Nanobody mutations at the interface with putative VP5

The surface of putative VP5 covered by this nanobody consisted of a short helical stretch, the loop leading into it, and another loop from near the start of the chain. The 118-residue binder met it with all three CDRs and part of its framework. All structures and binding outcomes here were computed, and none was measured.

Target sequence: MKYGIYAIFDAVSGVFTAPTIDLADSAAARNFRKMCADAGSMVNFAPADFAIYRIGDFDVETGAITPLSPVMCVLRGSDVKGDENV

Starting binder sequence: EVQLVESGGGLVQPGGSLTLSCAASGFTSSNNKNAWYRQAPGKKRELVAAINSGGTTAYMDSVKGRFTISRDNAKNSVYLQMNSLRAEDTAVYYCARYDPDVDDRVSWGQGTLVTVSS

The predicted pose of the binder on its target:
Amino acid sequence: MKYGIYAIFDAVSGVFTAPTIDLADSAAARNFRKMCADAGSMVNFAPADFAIYRIGDFDVETGAITPLSPVMCVLRGSDVKGDENV
Amino acid sequence: EVQLVESGGGLVQPGGSLTLSCAASGFTSSNNKNAWYRQAPGKKRELVAAINSGGTTAYMDSVKGRFTISRDNAKNSVYLQMNSLRAEDTAVYYCARYDPDVDDRVSWGQGTLVTVSS
Repeated sequence: MKYGIYAIFDAVSGVFTAPTIDLADSAAARNFRKMCADAGSMVNFAPADFAIYRIGDFDVETGAITPLSPVMCVLRGSDVKGDENV
Repeated sequence: EVQLVESGGGLVQPGGSLTLSCAASGFTSSNNKNAWYRQAPGKKRELVAAINSGGTTAYMDSVKGRFTISRDNAKNSVYLQMNSLRAEDTAVYYCARYDPDVDDRVSWGQGTLVTVSS
């Protein structure tokens, strides 16, 4: 069984956040949408500057980490604005 | 078009305090957001603090408890109170503004230098 390894890219700074692990791309995307809407999150300032990427896989049975090359964009902050229309 | 002018930078001792100011002119809306970024020499620009139109704030972990972002809507101004300054806080600080009702992109000031010398 493989979990995804995810990190948020900030296009202004050109760096990724410390990575997290989620069960699937949909779970990571949901958490990112919550950050975009959360006024207490730094991402909320200008969500269009951020995107969440899948950067690798984690095998829970072996402990193996397999990096993705290239990393895969899961959700862009610019696309979240339509879901949070208030 | 929005113009942003930062002020208040300078030389300060470790443990000292400074207040940065950012005055904005041009179009505004009720949904404008403000932030402070900083960039140390040879490093990438990083988001330090943000404040939304309703006054809710967010901070990077290394400045929580030391820095406070605030806004004065009557003066169309944003402030960064920096306390307990450390050498690693030395950077050019940039005011940033984003108004999702009007702007396609974040607007930037020219920056103000903060030097914390031990």

Residues are numbered sequentially along each chain, without an antibody numbering scheme. Each variant added one binder mutation to the template, meaning the best design up to that point.

Variant 1. Ala35Leu enlarged a CDR1 residue that lay against target Phe45. With this mutation, the binder was expected to bind less tightly, and the template was kept. The variant could not be placed on the target with confidence, so its contacts were unknown. Leucine may have needed more room than the aromatic ring left for it.

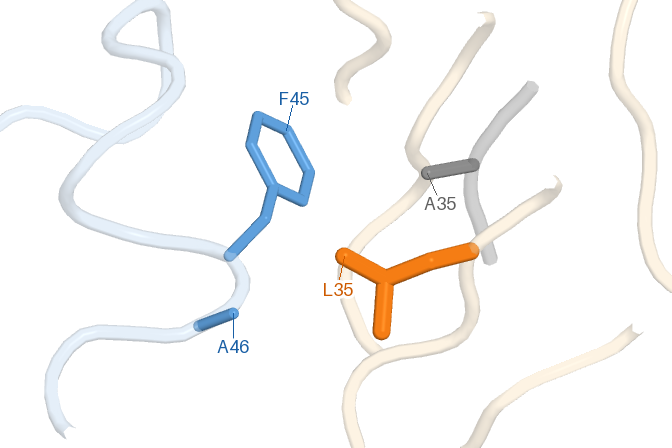
Ala35Leu beside target Phe45 and Ala46, with the old side chain in gray, the new one in orange and target residues in blue. In every panel, a dashed line is a polar contact in that particular model; the text counts only contacts that most of the models share.

Variant 2. Val106Lys put a long, positively charged side chain in CDR3, where valine had touched target Phe45. Provided the lysine was present, the binder's hold was predicted to tighten, and this variant became the template. Lys106 still rested against Phe45 and also formed a salt bridge with target Asp49. Its hydrocarbon stem probably stood in for valine while carrying a charge out to the acid.

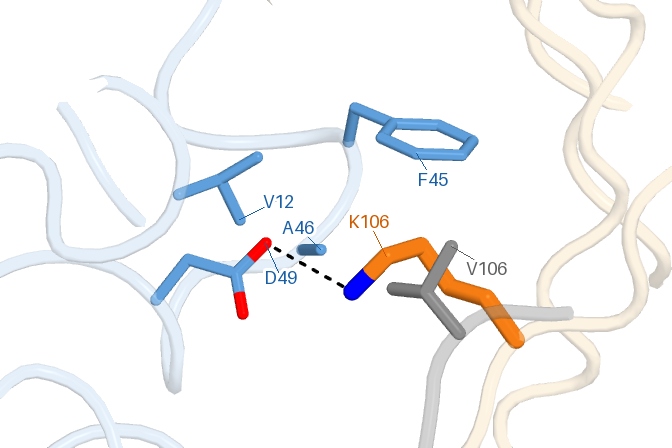
Val106Lys with target Val12, Phe45, Ala46 and Asp49.

Variant 3. Lys33Ile replaced a CDR1 lysine that hydrogen-bonded to the backbone of target Asn44 and lay along Phe45. Modelled binding after this mutation deteriorated sharply, and lysine was retained. No reliable arrangement of the complex emerged. An isoleucine side chain cannot donate a hydrogen bond, so losing the link to Asn44 was a likely cause.

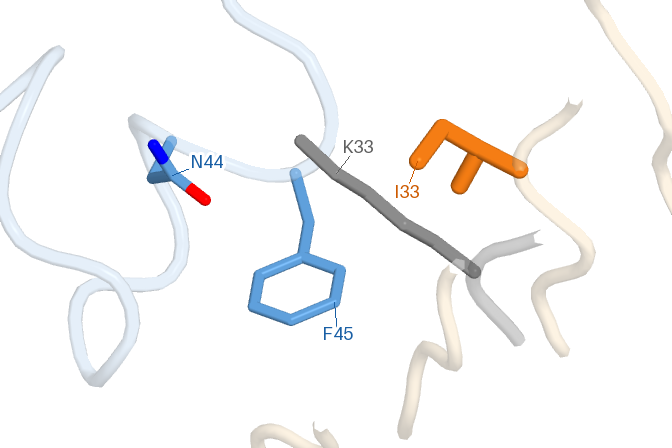
Lys33Ile with target Asn44 and Phe45.

Variant 4. Ala35Tyr introduced an aromatic ring where the binder's methyl group had met target Phe45. Once the binder took on this mutation, its predicted engagement was severely impaired, and the template stood. The bound position was uncertain. Aromatic rings often pack well together, but there was probably no space for another here.

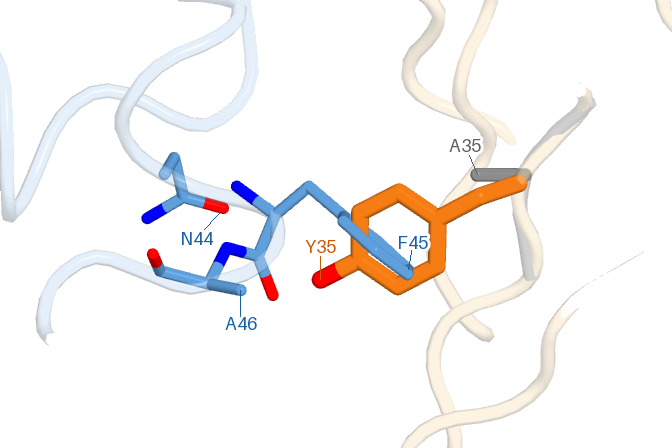
Ala35Tyr laid onto the template's pose, with target Asn44, Phe45 and Ala46.

Variant 5. Lys33Glu reversed the charge of the binder residue that touched target Phe45 and bonded to the Asn44 backbone. Its computed effect was to weaken binding greatly, so it was dropped. No dependable contacts could be assigned. Glutamate is shorter than lysine and cannot normally donate a hydrogen bond to a backbone carbonyl, which could explain the loss.

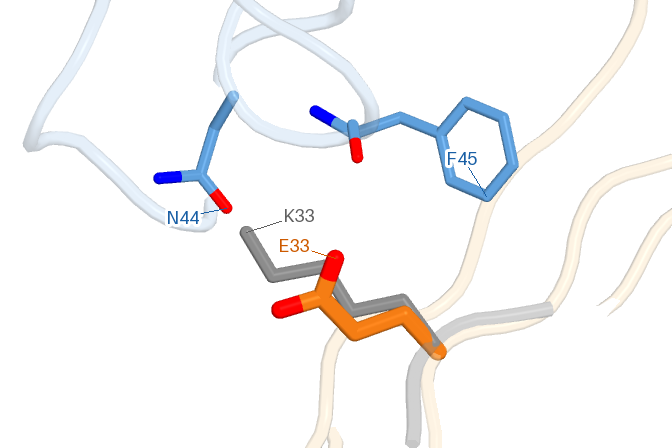
Lys33Glu superimposed on the template's pose, with target Asn44 and Phe45.

Variant 6. Thr56Val exchanged a hydroxyl for a methyl group at a CDR2 position touching target Ala39. With valine there, the binder was expected to bind about as tightly, and the template kept threonine. Val56 made the same contact, suggesting that shape mattered more than the hydroxyl at this spot.

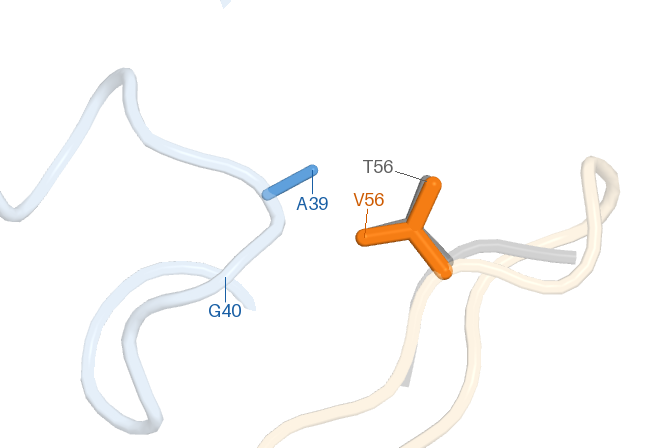
Thr56Val with target Ala39 and Gly40.

Variant 7. Ala58Arg placed a large, charged residue in CDR2, where alanine had nestled against target Gly40, Ser41 and Met42. With arginine present, the binder's hold was predicted to loosen greatly, and alanine stayed. The complex had no well-defined geometry. The target probably ran too close to the binder here to admit so long a side chain.

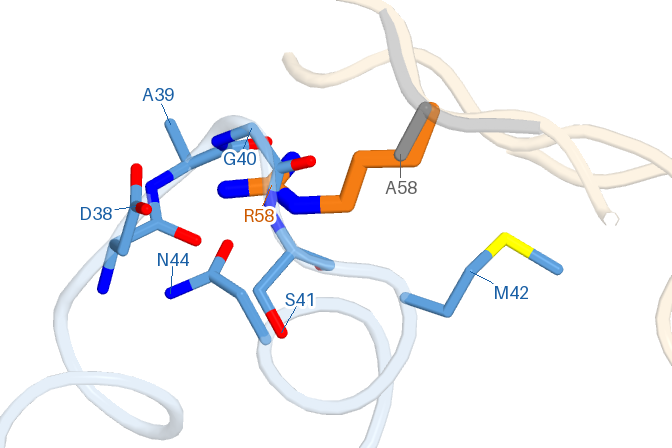
Ala58Arg laid onto the template's pose, with target residues Asp38 through Met42 and Asn44.

Variant 8. Tyr98Trp widened an aromatic CDR3 residue that contacted target Phe45 and Ala46. Predicted binding deteriorated steeply after the exchange, and the template was unchanged. The variant's placement was too uncertain to show what tryptophan touched. Its broad, rigid ring system may have fitted poorly in the space tyrosine had occupied.

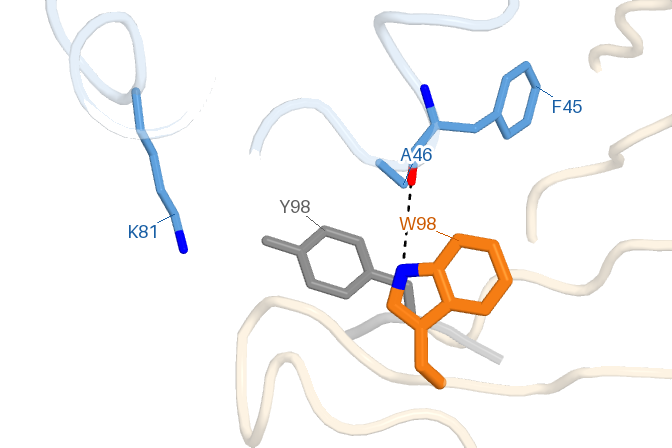
Tyr98Trp with target Phe45, Ala46 and Lys81.

Variant 9. Ala35Ile substituted a branched hydrophobic side chain for the alanine facing target Phe45. When the binder took on isoleucine, its modelled engagement was heavily impaired, so alanine remained. No trustworthy bound structure was obtained. As with leucine and tyrosine, excess bulk was the simplest explanation.

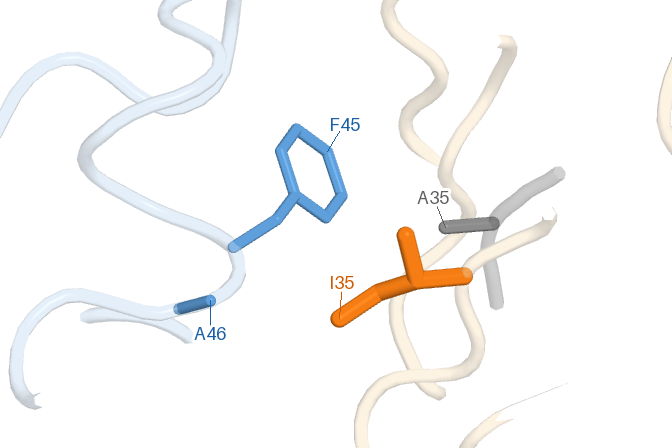
Ala35Ile with target Phe45 and Ala46.

Variant 10. Asn34Phe replaced a polar CDR1 residue that only grazed target Phe45. What this did to predicted binding was strengthen it, and Phe34 joined Lys106 in the template. The phenylalanine also made only marginal contact with Phe45, so its contacts did not explain the gain. It may have steadied the binder's own structure around Lys33 and Ala35.

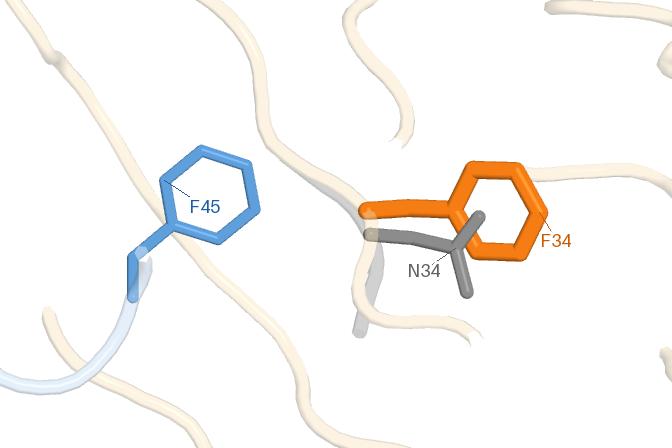
Asn34Phe with target Phe45.

Variant 11. Lys33Leu removed a lysine that, in the current template, hydrogen-bonded to the side chain as well as the backbone of target Asn44 and leaned on Phe45. With leucine, the binder was expected to bind far less tightly, and the mutation was discarded. Its position on the target was unresolved. Together with the isoleucine and glutamate variants, this suggested that the site needed lysine's reach and its charged amino group.

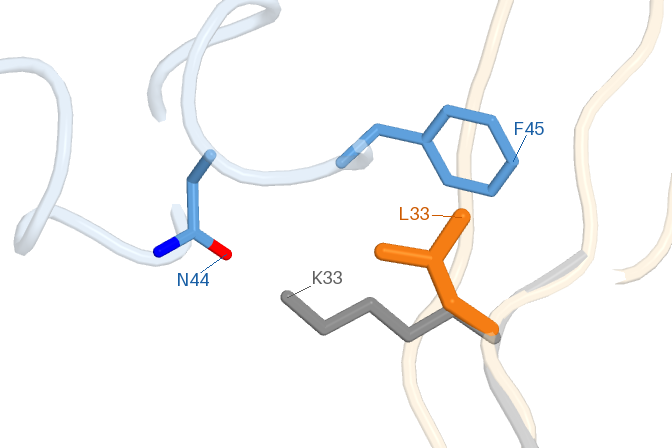
Lys33Leu superimposed on the template's pose, with target Asn44 and Phe45.

Variant 12. Thr57Ser trimmed a methyl group from a CDR2 residue that brushed target Ala39 and Gly40. With serine in place, the binder's hold was predicted to stay about the same, and threonine was kept. Ser57 touched those residues just as lightly, so the methyl group probably contributed little.

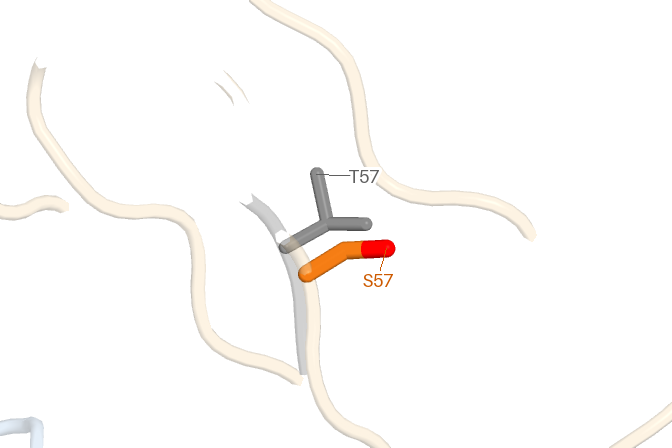
Thr57Ser, with no target residue near enough to be drawn.

Variant 13. Tyr98Arg exchanged the CDR3 ring lying against target Phe45 and Ala46 for a flexible, positively charged side chain. Computed binding improved greatly after this mutation, and Arg98 was carried forward with Phe34 and Lys106. Arginine preserved the packing on Phe45 and Ala46, hydrogen-bonded to the Phe45 backbone, and formed a salt bridge with target Glu84. Binder Lys33 also gained a salt bridge to Glu84 and a hydrogen bond to its backbone, while binder Ala96 came back into contact with Phe45, as in the starting design. The gain probably came from adding this polar network without giving up the packing.

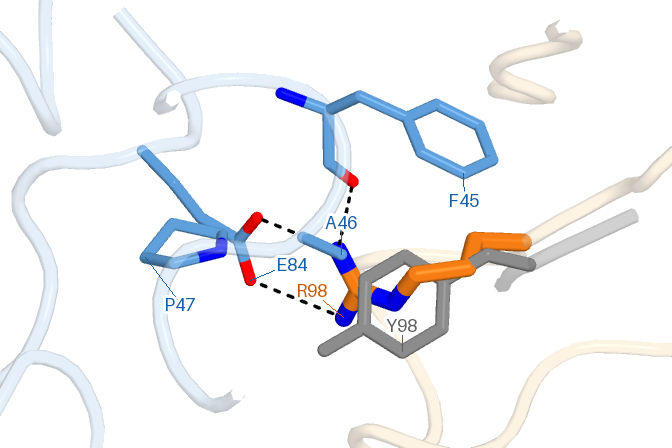
Tyr98Arg with target Phe45, Ala46, Pro47 and Glu84.

Variant 14. Ala96Asp put a negative charge on the small CDR3 residue next to target Phe45. Once the binder took on aspartate, its predicted engagement was badly impaired, and the template kept alanine. Asp96 still touched Phe45, and binder Arg98 gained a salt bridge with target Asp49. However, binder Lys33 lost its salt bridge and hydrogen bond to target Glu84, and the backbone hydrogen bond between binder Arg45 and target Ser13 disappeared. A carboxylate against a nonpolar ring was probably costly and may have shifted the wider interface.

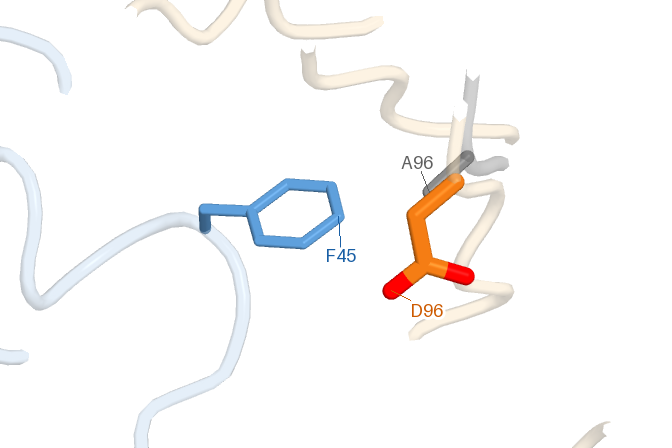
Ala96Asp with target Phe45.

Variant 15. Ala35Tyr was tried again, now alongside Phe34 and Arg98, in a template whose alanine still met target Phe45. Its modelled effect was to weaken binding drastically, and it was not adopted. Again the complex could not be reliably defined. The intervening mutations had apparently opened no extra room.

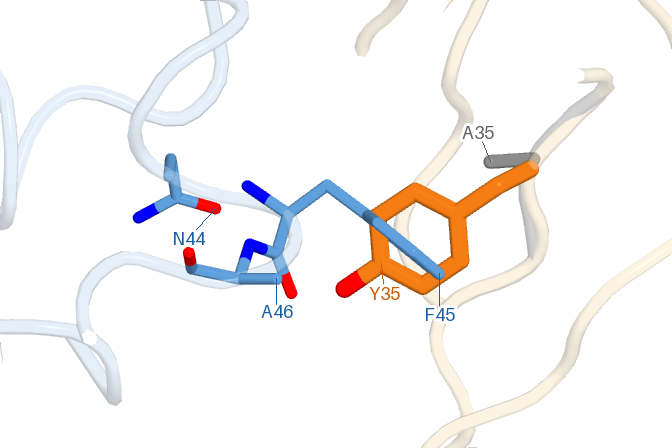
Ala35Tyr laid onto the pose of the Arg98 template, with target Asn44, Phe45 and Ala46.

Variant 16. Val102Ile slightly enlarged a CDR3 residue that had no consistent contact with the target. With isoleucine, the binder was expected to bind roughly as tightly, and the template stayed as it was. Ile102 made no lasting contact either, which likely explained the neutral result.

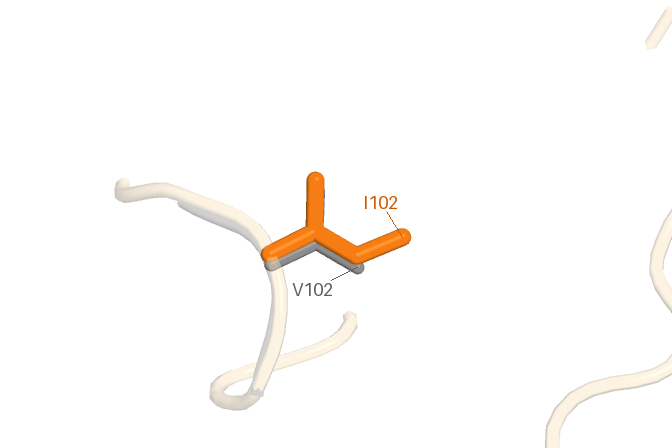
Val102Ile, with no target residue close enough to appear.

Variant 17. Thr57Val made the CDR2 residue at the fringe of target Ala39 and Gly40 nonpolar. With valine present, the binder's hold was predicted to remain comparable, and the mutation was not carried forward. Val57 likewise only skimmed those residues. Taken with the serine variant, this suggested that neither threonine's hydroxyl nor its methyl group mattered much.

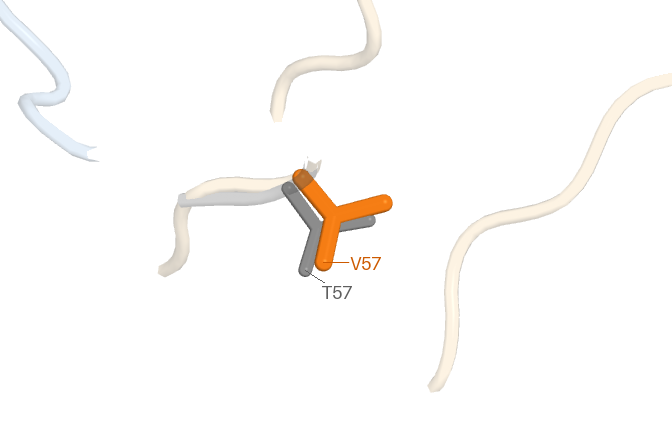
Thr57Val, with no target residue in drawing range.

The best design overall was variant 13, which carried Asn34Phe, Tyr98Arg and Val106Lys. It was predicted to bind far better than the starting nanobody, and its interface was modelled with confidence.

Final binder sequence: EVQLVESGGGLVQPGGSLTLSCAASGFTSSNNKFAWYRQAPGKKRELVAAINSGGTTAYMDSVKGRFTISRDNAKNSVYLQMNSLRAEDTAVYYCARRDPDVDDRKSWGQGTLVTVSS

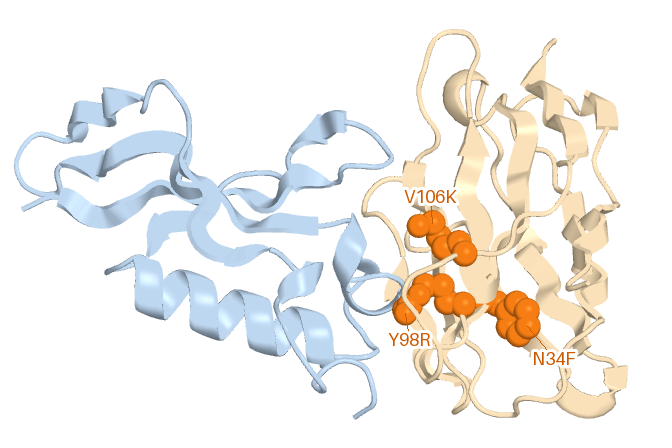
The whole final complex, with the target in pale blue, the binder in pale orange and the side chains that differ from the start as orange spheres.

Overall, the predictions favored a binder that fitted closely around target Phe45, with alanine at binder positions 35 and 96 and long, positively charged side chains at 33, 98 and 106. Each of the long residues packed against Phe45 while reaching polar groups on the target: Lys33 reached Asn44 and Glu84, Arg98 the Phe45 backbone and Glu84, and Lys106 Asp49. Alanine was also favored at binder position 58, against target Gly40 to Met42, as was phenylalanine at 34, for unclear reasons. Framework residues Tyr37, Lys44, Arg45 and Leu47 extended the interface over target Val12, Ser13 and Met42 but were never varied. Conservative mutations at binder positions 56, 57 and 102 made little difference.

The predictions argued against added bulk at binder position 35, arginine at 58, tryptophan at 98, aspartate at 96, and hydrophobic or acidic replacements for Lys33. Added positive charge was favored where it could reach a target acid while preserving the packing around Phe45.